The target was a bacterial YrdC-like domain-containing protein.

Target sequence: MSVILTQTDTTVGFLSQNSRELYEIKSRPQTKPFIKVFRDFKSFINDFKRVPNSRKNLVRRSKKTSFIINNFSFRVALLPLNSQILRDAPWFYSTSANRSGERFDRDFCESKADIIVENIELLVENASSKLLRINSKKLRRLR

Starting minibinder sequence: VKRRKKRKVRIRIYTFSFEDPNGQLYRVRFKTPSDSKSARSEILSIALRLMALLGASSSGVKIEVEPEEREVEEEEEVE

A model of the two together, with the target as the first chain:
Amino acid sequence: MSVILTQTDTTVGFLSQNSRELYEIKSRPQTKPFIKVFRDFKSFINDFKRVPNSRKNLVRRSKKTSFIINNFSFRVALLPLNSQILRDAPWFYSTSANRSGERFDRDFCESKADIIVENIELLVENASSKLLRINSKKLRRLR
Amino acid sequence: VKRRKKRKVRIRIYTFSFEDPNGQLYRVRFKTPSDSKSARSEILSIALRLMALLGASSSGVKIEVEPEEREVEEEEEVE
């Protein structure tokens, strides 16, 4: 099991613990990291210790929001269904299910995934997450 | 000198389908280059966990397996 195609809390996504597979599917420059999506706040804190104390509540409470601290990009998944899929692992690298710079194409995405998990009505494009760069003093919205 | 050769590879497509208590249909589809016990175990584990989280009954579970042939290209060194 390597690449999962599923509805996420934001977009339809490719998920993998192996970022190499995602770079291959997306034809994405290796300089552009994927977002690491954690199944819950506990799993995030166990993995990443460098969140400023003043920002922990922001991370814990935010919905559909991804963060950058230094060069680490992440999100804590809060949606019931997609976060439930993530319960088997503490995190996955995640990227939108599309060719880079293109819109969702179901045939392309199904051809690239090893595992497809869907509710038959729910593989639809949704808005991408909000993206914030943060440190202890500053917060900047990047999208 | 390297040459490309084509060979046919059999893959399997496992489809695991079930309904949650609200009648919503779910589908887990898994592609594997072989019909291995580890591949079957992995998809079953994912499907069972999803069913447990959704409160789905095992009585409506359906598992289908479909063979699919693909042509793949491999590079070989040729003297």

Every structure and effect described here was predicted, and none rests on a binding measurement.

## Tyrosine at position 31

Weaker binding was computed for Lys31Tyr, so the starting sequence remained the working design. Lys31, on the binder's second strand, had hydrogen bonded to the backbone of target Glu110 and paired backbone to backbone with target Asp114. The variant could not be placed reliably on the target. A rigid ring may have been unable to reach where the flexible lysine did.

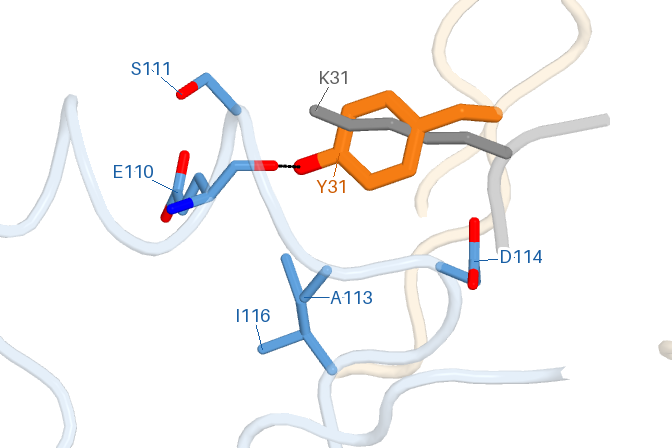
Lys31Tyr is shown near target Glu110 and Asp114, with the old side chain gray, the new one orange and target residues blue. Here and below, any dashes link polar atoms that lie close in one sampled model; the text counts only contacts that most of the models share.

## Isoleucine at position 31

The Lys31Ile variant was predicted to bind worse and was set aside. It too lacked a dependable pose. Isoleucine has no side-chain hydrogen bond donor, so it probably left the backbone of target Glu110 without the partner lysine had supplied.

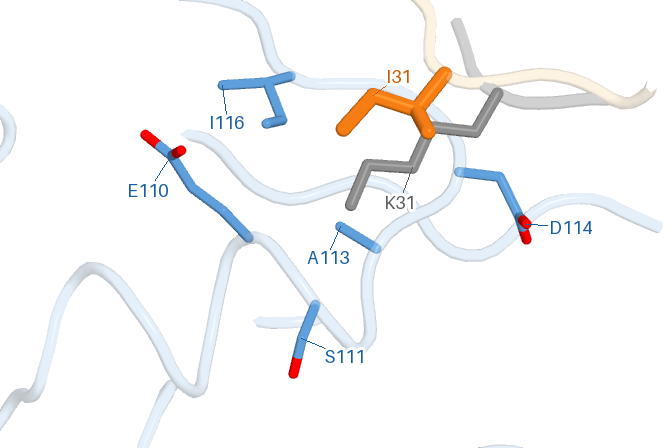
Lys31Ile is shown near target Glu110, Ala113 and Asp114.

## Phenylalanine at position 49

Introducing Arg49Phe gave looser predicted binding, and the change was dropped. Arg49, on the binder's first helix, had rested against target Asp88 in a salt bridge. With phenylalanine the placement became uncertain, perhaps because a nonpolar ring could offer that spot neither charge nor hydrogen bonds.

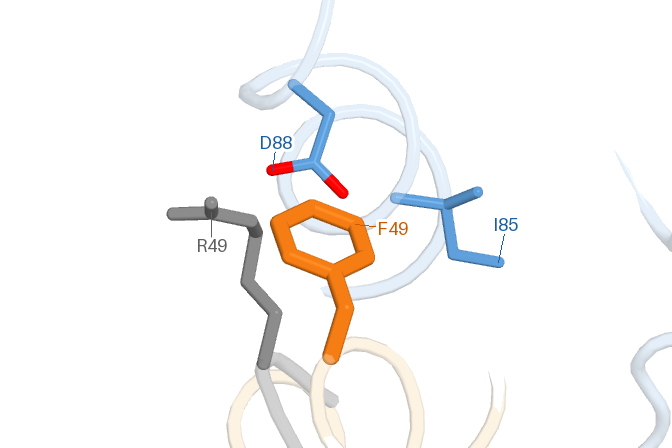
Arg49Phe, overlaid on the earlier design's pose, is shown near target Ile85 and Asp88.

## Lysine at position 29

Arg29Lys seemed favorable to predicted binding, and this variant became the working design. Like arginine, lysine paired through its backbone with target Ile116 and lay against that residue. However, the salt bridge to target Glu110 disappeared in this model, as did binder Arg49's packing against target Asp88. The contacts did not explain the gain.

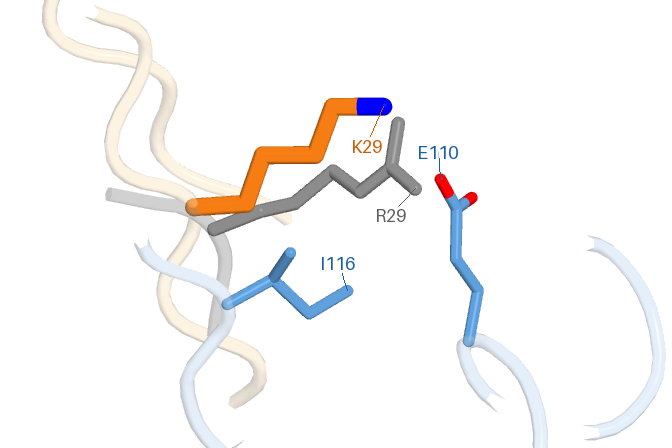
Arg29Lys is shown beside target Glu110 and Ile116.

## Positions 25 and 29

Predicted binding under Leu25Ile + Lys29Asn was severely impaired, and neither change was kept. Binder Leu25 and Lys29 had joined the second strand to target Ile120 and Ile116, respectively, through backbone hydrogen bonds and packing. No trustworthy pose emerged. Earlier branching at 25 or a shorter side chain at 29 could have spoiled the fit.

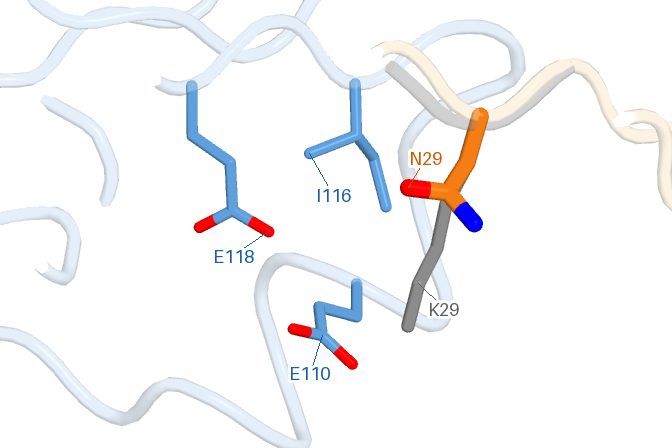
Lys29Asn is shown near target Glu110, Ile116 and Glu118.

## Positions 49 and 50

Much weaker binding was computed for Arg49Glu + Leu50Ala, which was discarded. In the working design, binder Arg49 hydrogen bonded to the backbone of target Leu86, and binder Leu50 leaned on the same residue. The variant's placement was unreliable. Glutamate could not donate that bond and alanine offered little nonpolar surface, so either could have been responsible.

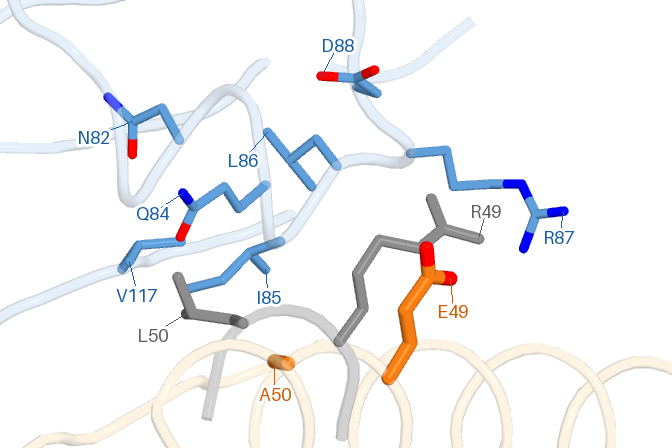
Arg49Glu + Leu50Ala is shown near target Ile85, Leu86 and Asp88.

## Tyrosine at position 54

The Leu54Tyr variant was predicted to bind far worse and was not retained. Leu54, on the binder's first helix, had made no consistent contact with the target, whereas tyrosine hydrogen bonded to target Asn82. The new bond did not account for the outcome, though the larger ring may have disturbed how the helix sat.

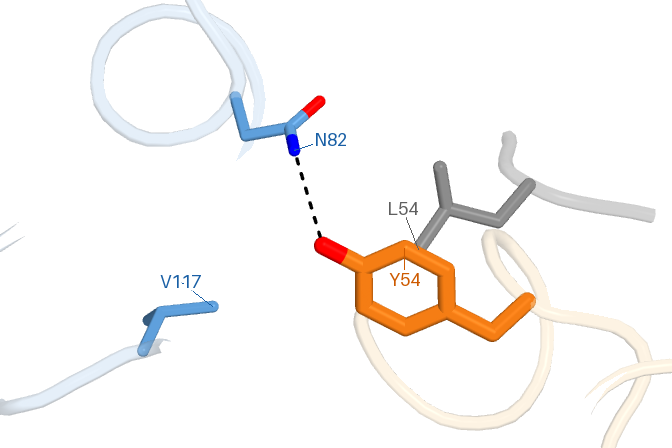
Leu54Tyr is shown near target Asn82 and Val117.

## Leucine at position 26

With Tyr26Leu introduced, predicted binding became much looser, and tyrosine stayed. Its place was on the binder's second strand, against target Asn119. The leucine variant had no convincing pose, suggesting that a broad, flat ring suited this neighbor better than a smaller branched side chain.

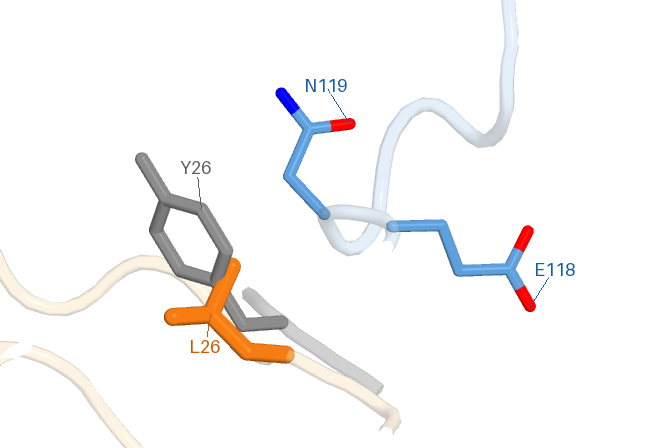
Tyr26Leu is shown beside target Glu118 and Asn119.

## Positions 29 and 31

Lys29Gln + Lys31Asn seemed inconsequential for predicted binding, so the working design stood. Binder Gln29 preserved the pairing and packing with target Ile116. Binder Asn31 stopped packing against target Asp114 but kept the backbone pairing, and hydrogen bonded to the backbones of target Glu110 and Ala113. Binder Arg27 came near the like-charged target Arg106. Positive charge at 29 and 31 appeared dispensable when polar amides stood in.

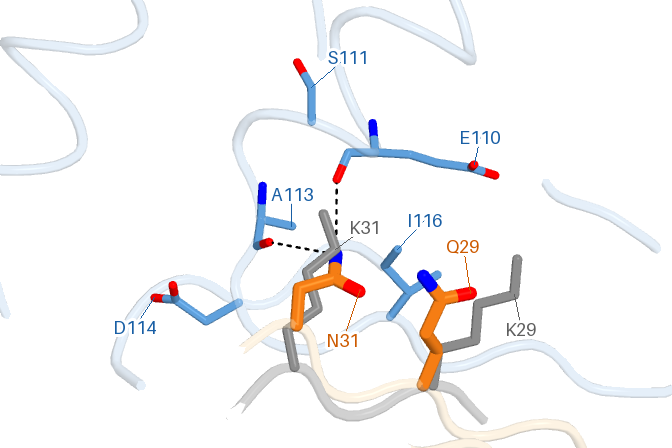
Lys29Gln + Lys31Asn is shown near target Glu110, Ala113, Asp114 and Ile116.

## Positions 30 and 49

Modelled binding under Phe30His + Arg49Lys was greatly impaired, and the pair was rejected. Binder His30 still lay against target Ile115, while binder Lys49 kept the hydrogen bond to the backbone of target Leu86 and also packed there. These similar contacts left the loss unexplained. A more polar ring against isoleucine was one possible cost, but the changes were not tested separately.

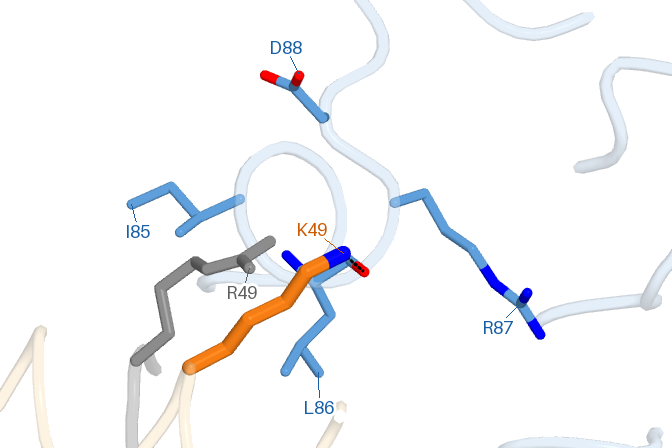
Arg49Lys is shown near target Leu86, Arg87 and Asp88.

## Positions 31 and 53

Tighter binding was computed for Lys31Gln + Leu53His, and both changes entered the working design. Binder Gln31 held the backbone pairing with target Asp114, though not the packing, and hydrogen bonded to the backbone of target Ala113 as well as Glu110. On the helix, binder His53 rested on target Ile85 as leucine had. Binder Gln24 lost its hydrogen bond to target Asn119.

An amide can both donate and accept hydrogen bonds, which plausibly suited the target backbone near position 31. Still, asparagine had made the same bonds in a variant with no gain, and neither change could be credited alone.

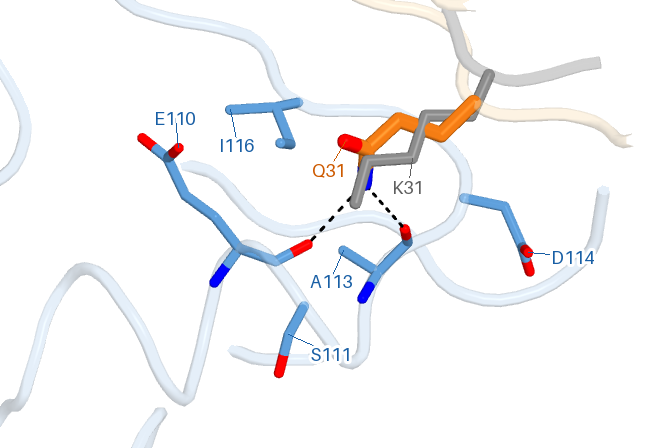
Lys31Gln is shown near target Glu110, Ala113 and Asp114.

## Positions 30 and 42

The Phe30Gly + Glu42Pro variant was predicted to bind much worse and was abandoned. Binder Phe30 had covered target Met1 and Ile115, and binder Glu42, on the first helix, had formed a salt bridge with target Arg87. Glycine only grazed target Asp114 and Ile115, and proline just brushed Ile115.

The binder shifted, making some new contacts but losing Lys29's packing on target Ile116 and Gln31's bonds to target Glu110 and Ala113. Glycine tends to destabilize strands and proline helices, so either could have undermined the interface.

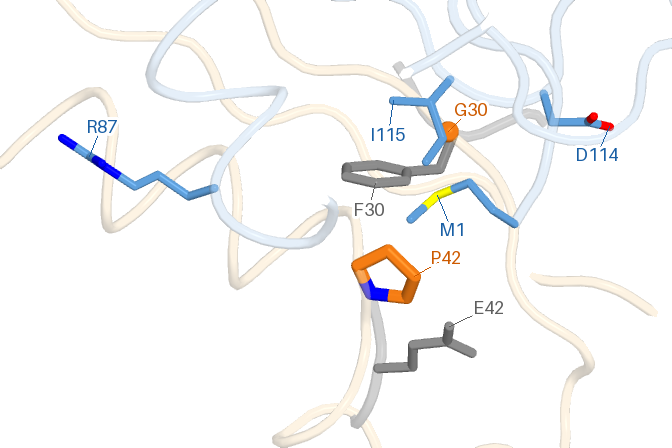
Phe30Gly + Glu42Pro is shown near target Met1, Arg87 and Ile115.

## Lysine at position 41

Introducing Ser41Lys left predicted binding about level, and the change was not adopted. Neither side chain at this position on the binder's first helix touched the target consistently, which probably explained the indifference.

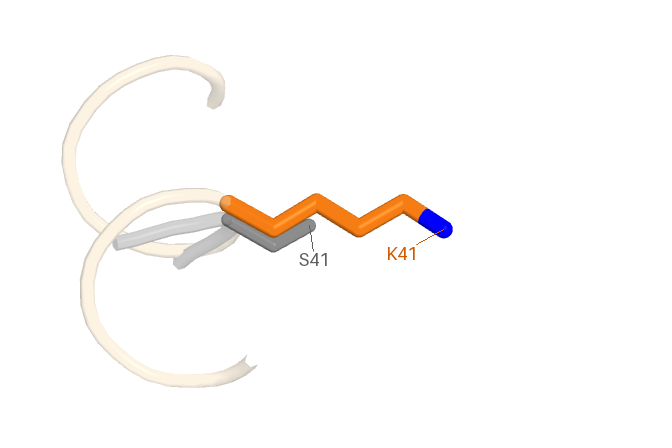
Ser41Lys is shown with no target residue close enough to be drawn.

## Tyrosine at position 42

Glu42Tyr seemed strongly unfavorable to predicted binding, so glutamate stayed. Tyrosine exchanged the salt bridge with target Arg87 for packing on target Ile115. Binder Leu50 and His53 gained contacts with target Leu81 and Gln84, but binder Phe30 and Ile43 lost target Met1, and binder Arg49 lost its bond to target Leu86. The ring may have crowded the helix away from its former contacts.

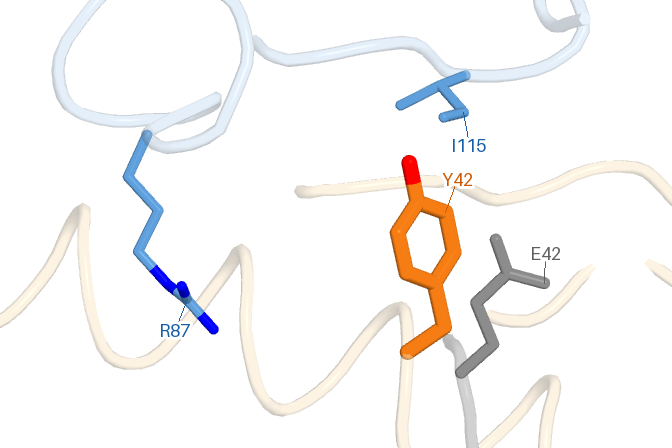
Glu42Tyr is shown near target Arg87 and Ile115.

## Positions 33 and 43

Predicted binding under Pro33Phe + Ile43Tyr was improved, and the working design took on both changes. Position 33, in a binder loop, had no lasting target contact before or after. On the helix, binder Tyr43 lay against target Met1 as isoleucine had. Aromatic rings pack well with methionine, but the contacts did not reveal which change helped. Binder Glu42's salt bridge to target Arg87 vanished, suggesting it was not essential.

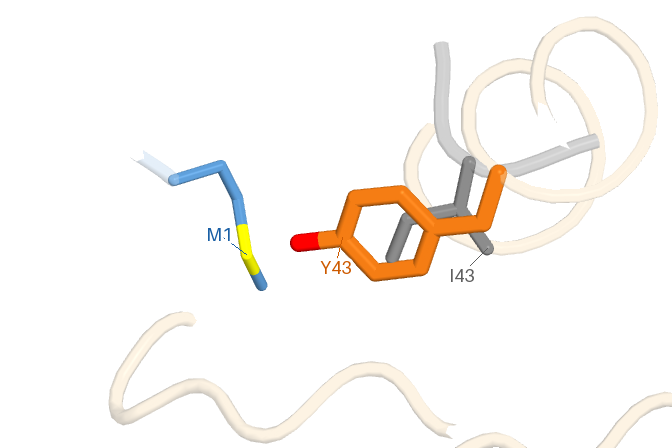
Ile43Tyr is shown beside target Met1.

## Positions 24 and 26

Far weaker binding was computed for Gln24Glu + Tyr26Thr, and the working design was left alone. Binder Gln24 had only skimmed target Asn119 and Glu121. Glutamate packed against both and hydrogen bonded to Asn119, but brought its negative charge close to Glu121. Binder Thr26 replaced the ring's packing on Asn119 with a hydrogen bond.

Farther along, binder Tyr43 and Ile46 gained contacts with target Asp114 and Ile115, while binder Phe30 lost target Met1 and binder Gln31 lost its bonds to target Ala113 and Asp114. Charge repulsion, the missing ring or both may have unsettled the strand.

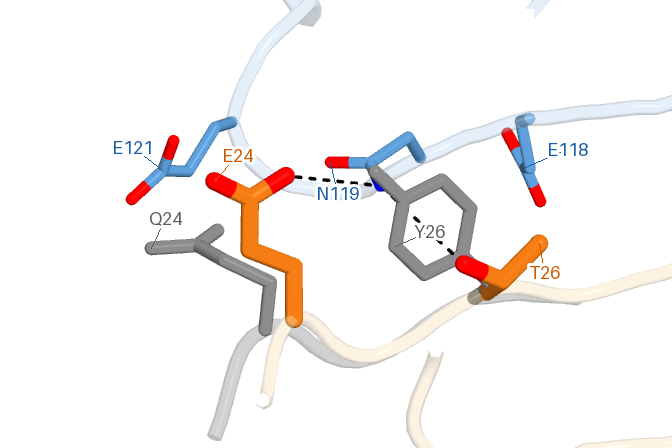
Gln24Glu + Tyr26Thr is shown near target Asn119 and Glu121.

## Positions 25 and 50

The Leu25Phe + Leu50Ala variant was predicted to bind far worse and was set aside. Binder Phe25 maintained the pairing and packing with target Ile120, and binder Arg27 gained packing on target Glu118. Binder Ala50, however, no longer reached target Ile85 and Leu86. The contacts with target Met1 and binder Arg49's bond to Leu86 also went. Lost nonpolar packing at 50 was a plausible cause, though it was not isolated.

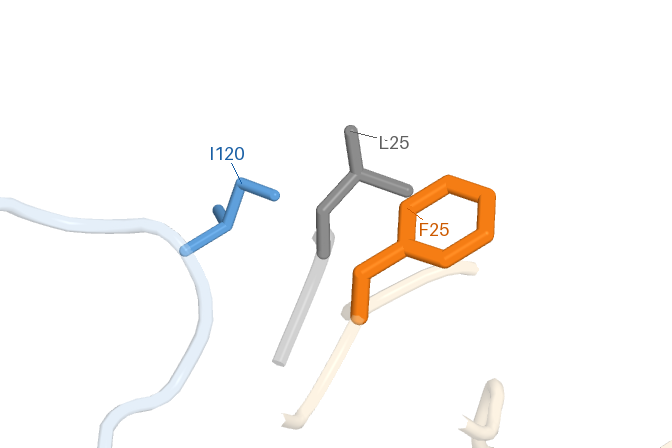
Leu25Phe is shown beside target Ile120.

## Positions 46 and 50

Introducing Ile46Val + Leu50Tyr gave much looser predicted binding, and neither change was kept. Binder Val46 fell short of target Leu86, which isoleucine had touched. Binder Tyr50 also left Leu86, lying instead against target Ile85, Asp88 and Val117. Binder Arg49 traded its bond to Leu86 for a salt bridge with Asp88, binder His53 reached target Gln84, and the Met1 contacts disappeared. Together, the smaller and larger side chains apparently fitted this nonpolar patch poorly.

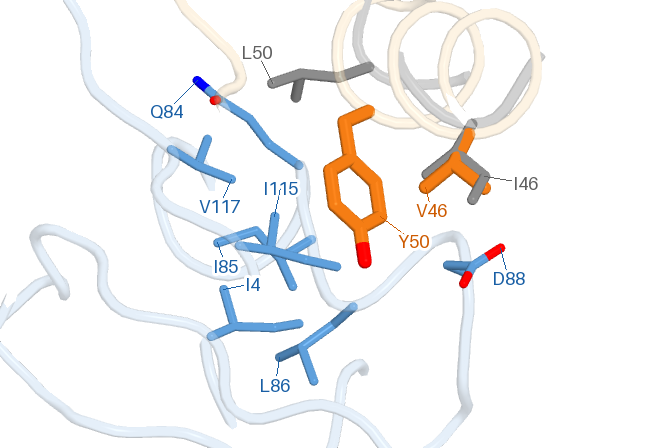
Ile46Val + Leu50Tyr is shown near target Ile85, Leu86, Asp88 and Val117.

## The resulting design

The best design carried Arg29Lys + Lys31Gln + Pro33Phe + Ile43Tyr + Leu53His. It was predicted to bind far better than the start, with a confidently modelled interface.

Final sequence: VKRRKKRKVRIRIYTFSFEDPNGQLYRVKFQTFSDSKSARSEYLSIALRLMAHLGASSSGVKIEVEPEEREVEEEEEVE

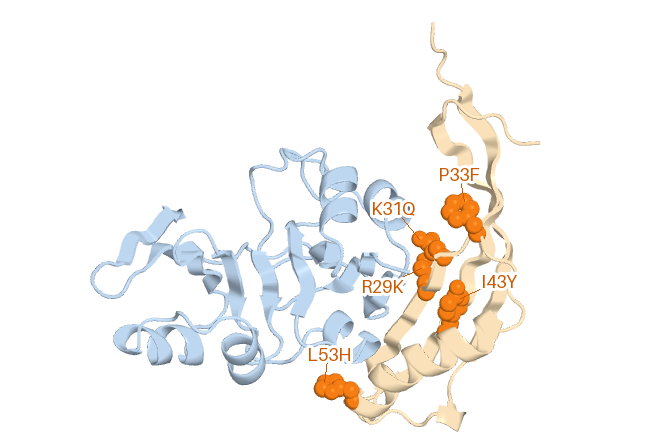
The whole final complex is shown with the target pale blue, the binder pale orange and side chains that differ from the start as orange spheres.

The predictions favored a binder strand running along target residues 114 to 120, with binder Leu25, Arg27, Lys29 and Gln31 pairing through their backbones with target Ile120, Glu118, Ile116 and Asp114. Arg27 and Lys29 formed salt bridges to target Glu118 and Glu110 in the final model, although glutamine at 29 was tolerated alongside Lys31Asn. Position 31 suited a slender polar donor rather than tyrosine or isoleucine. Between these residues, the favored designs kept Tyr26 against target Asn119, Val28 against Val117, and Phe30 against Met1 and Ile115.

On the helix, the predictions favored medium-sized nonpolar side chains, Ile46 and Leu50, against target Leu86, with Leu50 and His53 also covering Ile85. Binder Arg49 bonded to the Leu86 backbone and Tyr43 packed on Met1. Binder Arg70, on the third strand, touched target Ser111 but was never varied.

The predictions argued against tyrosine at 42 or 54, leucine at 26 and phenylalanine at 49. With less certainty, because the changes came in pairs, they also disfavored shrinking 30 or 46, resizing 50, placing proline in the helix, and bringing an acid near target Glu121. A new hydrogen bond or salt bridge was no guarantee of better predicted binding, particularly when established packing was lost.